# Side-chain preferences of a minibinder against a NifU family protein

## The target and its site

The target was a bacterial NifU family protein of the SUF system, the machinery that assembles iron-sulfur clusters.

Target sequence: MSESLYRDTLKDHMHHQRFAGRLEPADLKAVVHNPLCGDELELTIVLGGDPSKGAQRPIQEARNQVRACSICVASASLMGESIQGLSLEEANNLGTTFREAMETGELPDSPPEFLPPLMAIRKHKSRIRCAALAWNALEECTQQVTNPKLEG

The starting design was a minibinder of 94 residues: RRRLSGEEMIDIFFDLVRRYRLPNTPPLLEAYLDAARVFADPDADDEERRDAADHLARAFRRRGGLDISAEALYRFFSRGTFDYDEVAEAARRR

The site on the target brought together a loop running from P35 to D39, the segment around C69 and S70, a largely basic stretch from K123 to C130, and N-terminal residues including K11 and H15. The binder met this surface mainly through its second and third helices. All structures and outcomes described here were computed, and no affinity was measured. Each candidate was made from the best design so far and compared with it, and a mutation was carried forward only when it improved predicted binding.

## Helix 2 and the basic stretch

With the binder carrying A31->S, affinity was predicted to hold roughly steady. The alanine, on helix 2, only grazed target L36 and S126, and the serine did likewise. An added hydroxyl apparently had little to offer at so marginal a contact, and the starting design was retained.

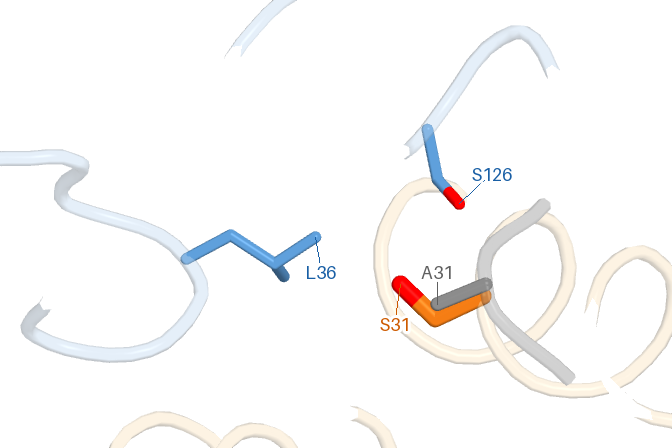
Binder mutation A31->S, with the old side chain in gray, the new one in orange, and target L36 and S126 in blue. Here and below, any dashes link polar atoms that lie close in one sampled model; the text counts only contacts that most of the models share.

For D34->H, the prediction was a large reduction in binding. The aspartate on helix 2 had rested against target H124 and formed hydrogen bonds to the backbone of K125 and S126 and to the S126 side chain. A carboxylate can accept several such bonds at once, which an imidazole probably could not reproduce. The candidate could not be placed reliably on the target.

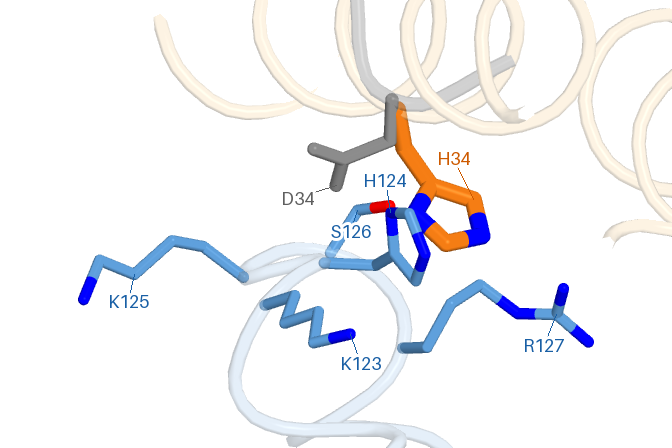
Binder mutation D34->H, laid onto the earlier design's pose, beside target residues K123 to R127.

## Helix 3 and the target loop

The binder was changed by R58->L, and severe impairment of modelled binding followed. From helix 3, the arginine had formed a salt bridge with target D39 and lain against C69. Leucine is shorter and uncharged, so loss of the ion pair was a plausible cause, although no dependable complex was obtained to confirm it.

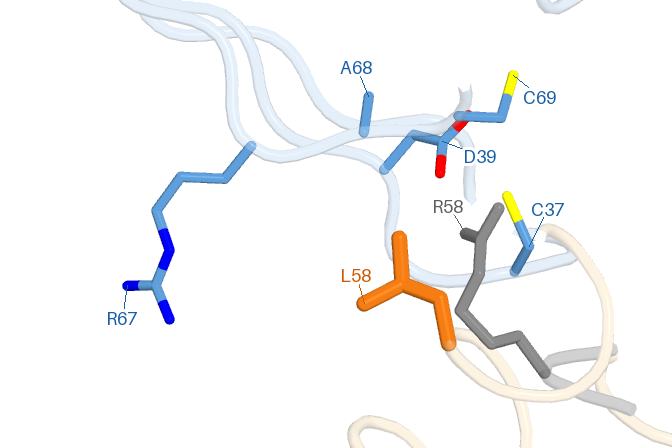
Binder mutation R58->L near target C37, D39 and C69.

The R63->W candidate was set against the best design so far, and its predicted binding was judged worse. Binder R63, further along helix 3, had contacted target L36, whereas the tryptophan's placement was uncertain. A neighbouring leucine might seem to invite a hydrophobic partner, but the rigid indole may have been too bulky here.

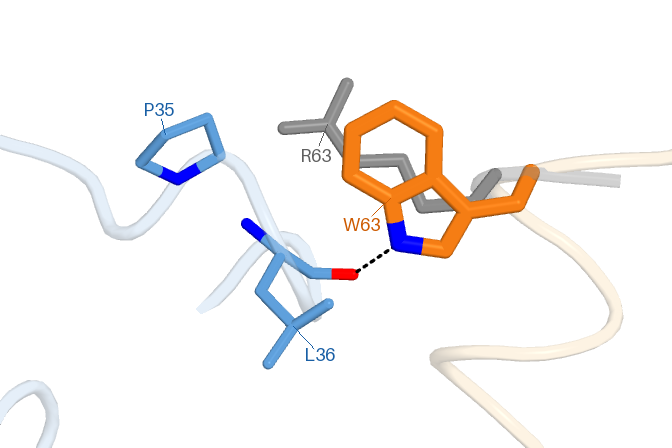
Binder mutation R63->W beside target P35 and L36.

## Charged positions on helices 2 and 3

When introduced into the binder, D34->T greatly impaired predicted binding. No trustworthy arrangement replaced the one in which the aspartate had hydrogen-bonded to target K125 and S126. Since a small hydroxyl-bearing residue failed as histidine had, the position seemed to need the carboxylate's charge and geometry more than polarity in general.

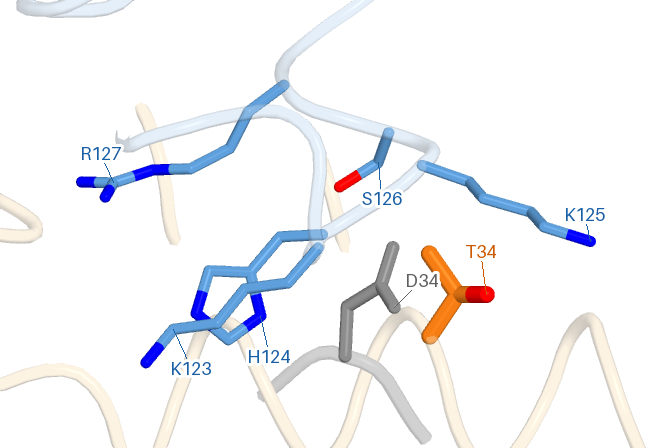
Binder mutation D34->T facing target residues K123 to R127.

The computed outcome of E30->K was strongly negative for binding. The glutamate on helix 2 had lain against target K125 and S126, and the lysine candidate lacked a well-defined binding mode. Although the glutamate made no salt bridge, reversing its charge beside a basic stretch probably introduced repulsion.

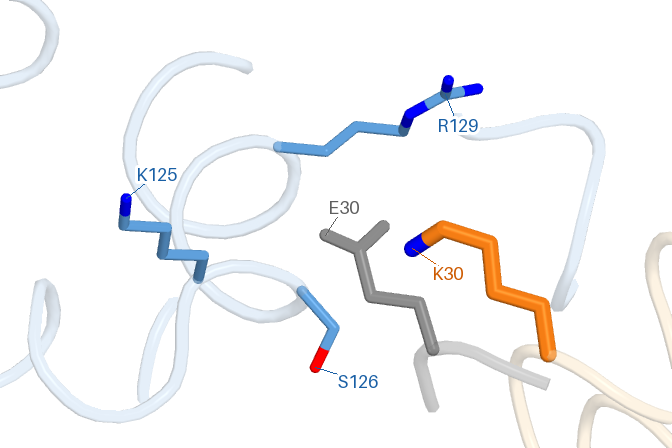
Binder mutation E30->K near target K125, S126 and R129.

With R58->M in the binder, affinity was expected to fall sharply. Methionine preserves much of arginine's length and flexibility and might in principle still reach target C69, but it cannot form the salt bridge with D39. The modelled complex was again unreliable. Together with the leucine result, this pointed to the charged group as the important part of binder R58.

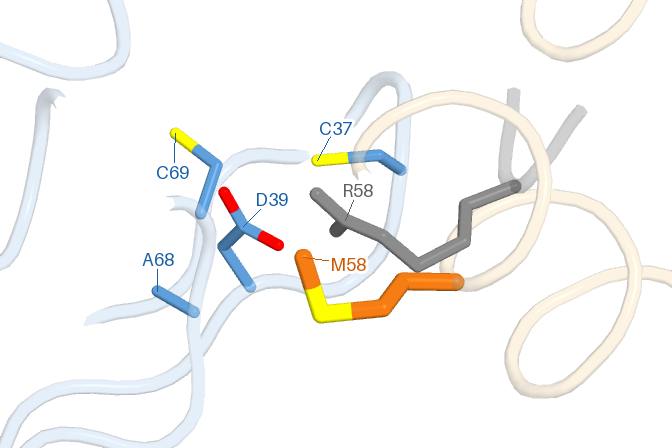
Binder mutation R58->M with target C37, D39, A68 and C69.

Examination of D51->L gave a prediction of much weaker binding. This helix 3 aspartate had hydrogen-bonded to both the backbone and side chain of target S70 while forming a salt bridge with R127. Leucine has a similar branched shape but can make none of these bonds, which likely explained why the candidate found no convincing fit.

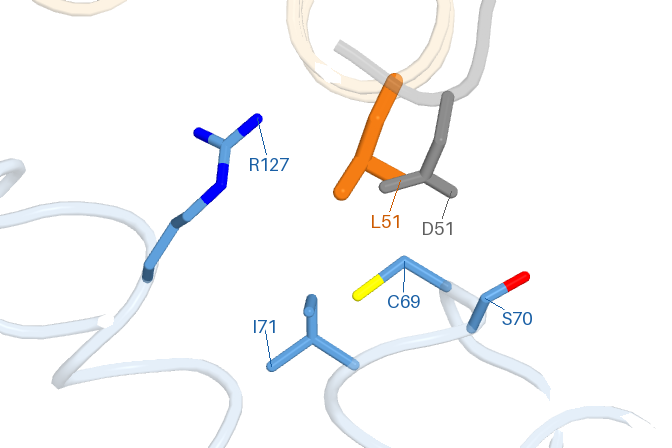
Binder mutation D51->L among target C69, S70, I71 and R127.

## Around the target's cysteines

The binder was altered by A59->V, and the predicted consequence was enhanced binding. The alanine on helix 3 had touched only target L36, while the valine reached both L36 and C37. Its two extra methyl groups appeared to fill space against this nonpolar part of the loop. The candidate became the best design so far.

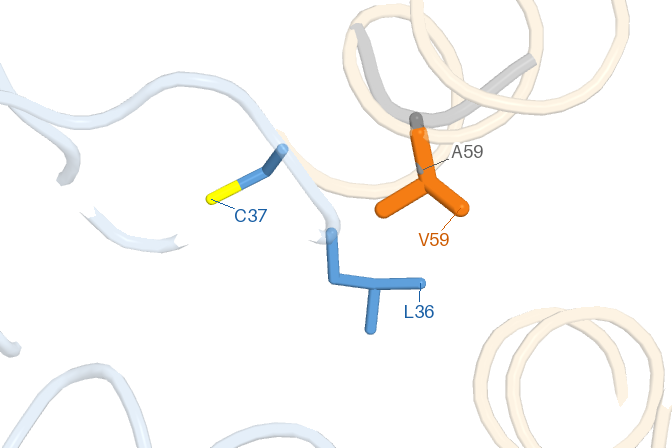
Binder mutation A59->V beside target L36 and C37.

Compared with the design now carrying V59, the H55->E candidate was judged far worse in computed binding. The histidine on helix 3 had sat against target C37 and R127. Glutamate might have been expected to pair with that arginine, yet no reliable complex emerged. Losing the ring's packing surface and placing a charge beside the cysteine may have outweighed any attraction.

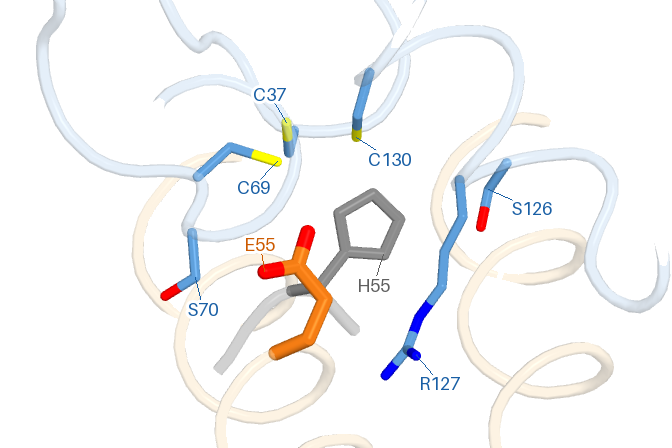
Binder mutation H55->E among target C37, C69, R127 and C130.

## The flanks of the interface

Once introduced, E30->Y markedly impaired modelled binding. In the best design so far, binder E30 lay against target K125, while the tyrosine's contacts could not be established. Tyrosine adds no positive charge, so repulsion alone could not explain both failures at this position. The glutamate's negative charge probably helped in its own right by complementing the basic stretch.

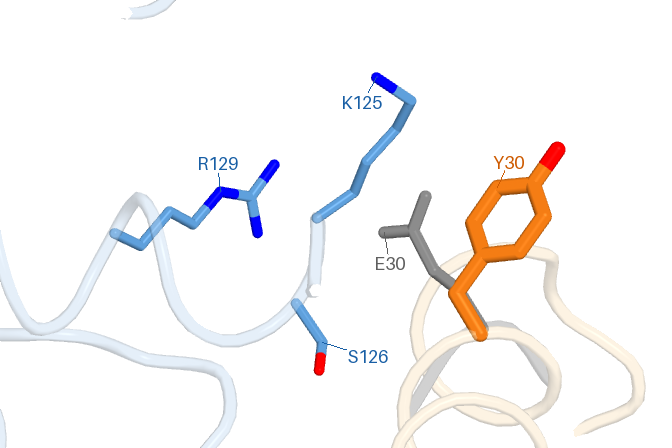
Binder mutation E30->Y near target K125, S126 and R129.

Computed against the best design so far, R63->A came out positive for binding. Alanine kept the arginine's contact with target L36. Elsewhere, binder P27 gained a contact with target L36 and binder R58 one with target C37, while binder V59 lost its contact with that leucine. Given the poorer result with tryptophan, a small side chain may have let the binder settle more comfortably around the loop. The mutation was carried forward with A59->V.

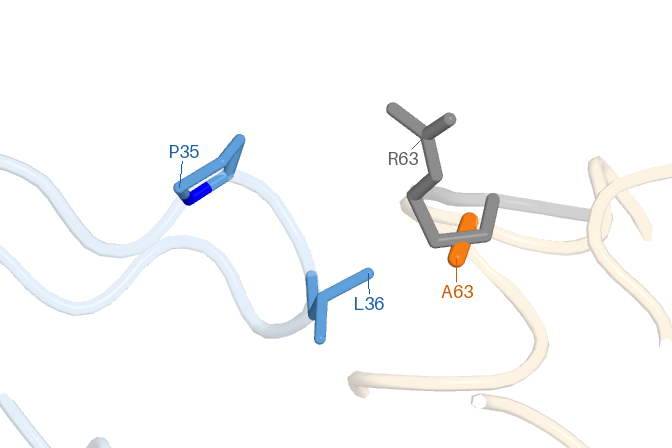
Binder mutation R63->A beside target P35 and L36.

For a binder carrying E48->R, affinity was predicted to drop steeply. The glutamate, early in helix 3, had contacted target R7 and K11, forming a salt bridge with the former. Arginine would bring a positive charge to two others, a likely source of repulsion, and the candidate's position on the target remained uncertain.

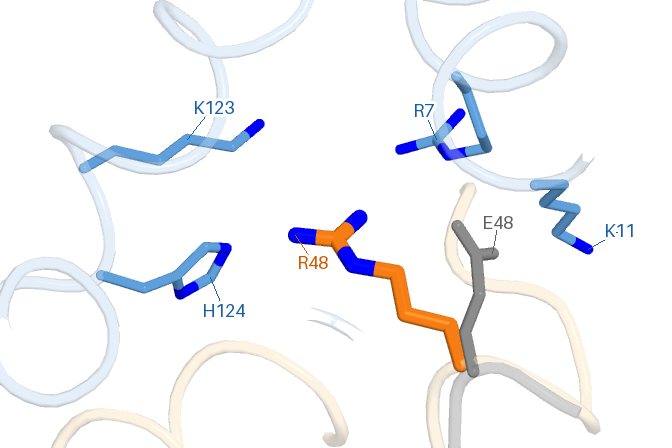
Binder mutation E48->R, laid onto the earlier design's pose, with target R7, K11, K123 and H124.

## The centre of the site and its polar surroundings

When H55->W was examined, the prediction was stronger binding. The histidine had by then contacted target C37, R127 and C130. Tryptophan kept these and added L36, C69 and S126, suggesting that its broader ring bridged the loop, the cysteines and the basic stretch, where glutamate had offered little surface for packing.

The surroundings shifted too. Binder R37 gained contacts with target K123 and H124, and binder E47 came to lie against target H15. Binder P27 parted from target L36, and target R7 lost its salt bridge with binder D41 and its packing with binder E48. The tryptophan was kept alongside V59 and A63.

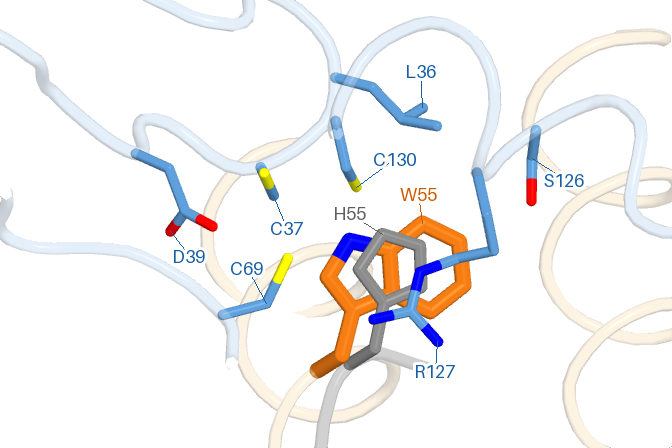
Binder mutation H55->W among target L36, C37, C69, S126, R127 and C130.

The binder was modified by E48->Y, and a large loss of predicted binding followed. In the W55 design, the glutamate had hydrogen-bonded to target S4 and the backbone of Y6 while resting against Y6 and K11. Tyrosine instead contacted target I71 and H124, with a hydrogen bond to the latter. Binder V38 also met target H124 and binder D41 paired with target K123, but binder W55 lost target C69. The new contacts apparently could not replace an acidic anchor on the target's N-terminal segment.

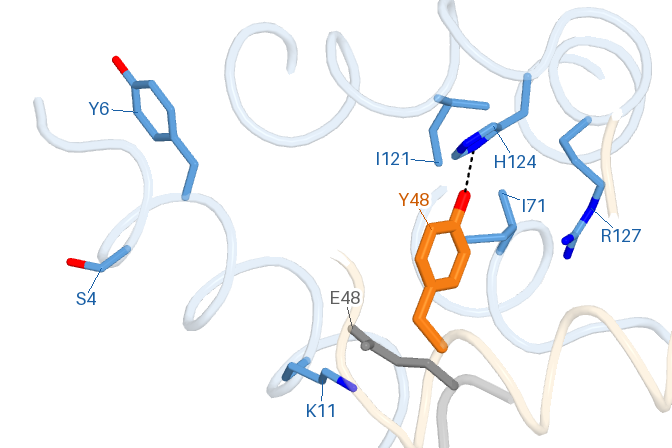
Binder mutation E48->Y with target S4, Y6, K11, I71 and H124.

The R37->Q candidate was weighed against the best design so far, and its modelled binding was judged worse. The arginine on helix 2 had lain against target K123 and H124 and hydrogen-bonded to the K123 backbone, despite the nearby like charge. Glutamine touched and hydrogen-bonded to H124 alone. Binder D41 gained a salt bridge with target K123, while binder W55 again lost target C69. The backbone bond and packing seemed to be worth more than relief from repulsion, and the arginine stayed.

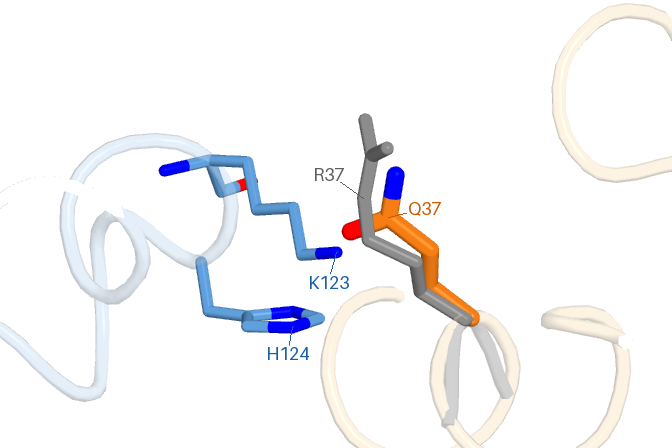
Binder mutation R37->Q beside target K123 and H124.

## The interface as a whole

The best design overall carried H55->W + A59->V + R63->A. It was predicted to bind far better than the starting design, and its interface was modelled with confidence.

Final sequence: RRRLSGEEMIDIFFDLVRRYRLPNTPPLLEAYLDAARVFADPDADDEERRDAADWLARVFRRAGGLDISAEALYRFFSRGTFDYDEVAEAARRR

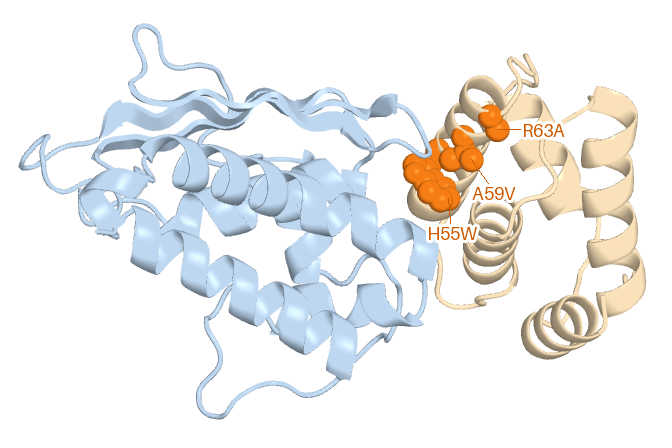
The final complex, with the target in pale blue, the binder in pale orange, and the side chains that differ from the start as orange spheres.

The predictions favored a binder with a nonpolar centre held in place by specific polar contacts. At the centre, they preferred a large aromatic residue at binder position 55, against the target's cysteines and R127, and a compact hydrophobic one at 59, against target L36 and C37. At position 63, alanine did better than arginine or tryptophan, so the value of bulk depended on where it was placed. Position 31 accepted either alanine or serine.

Around this centre, the predictions favored aspartate at binder position 34 for target K125 and S126, aspartate at 51 for target S70 and R127, and glutamates at 30 and 48 for the basic stretch and the N-terminal segment, respectively. Arginine was preferred at 58, opposite target D39, and at 37, where it reached the backbone of target K123. Binder D45, E47 and R62 also made contacts but were never varied. The changes to avoid were neutralizing or reversing the tested charges, placing an acid at 55, and adding a bulky ring at 63, each of which weakened predicted binding.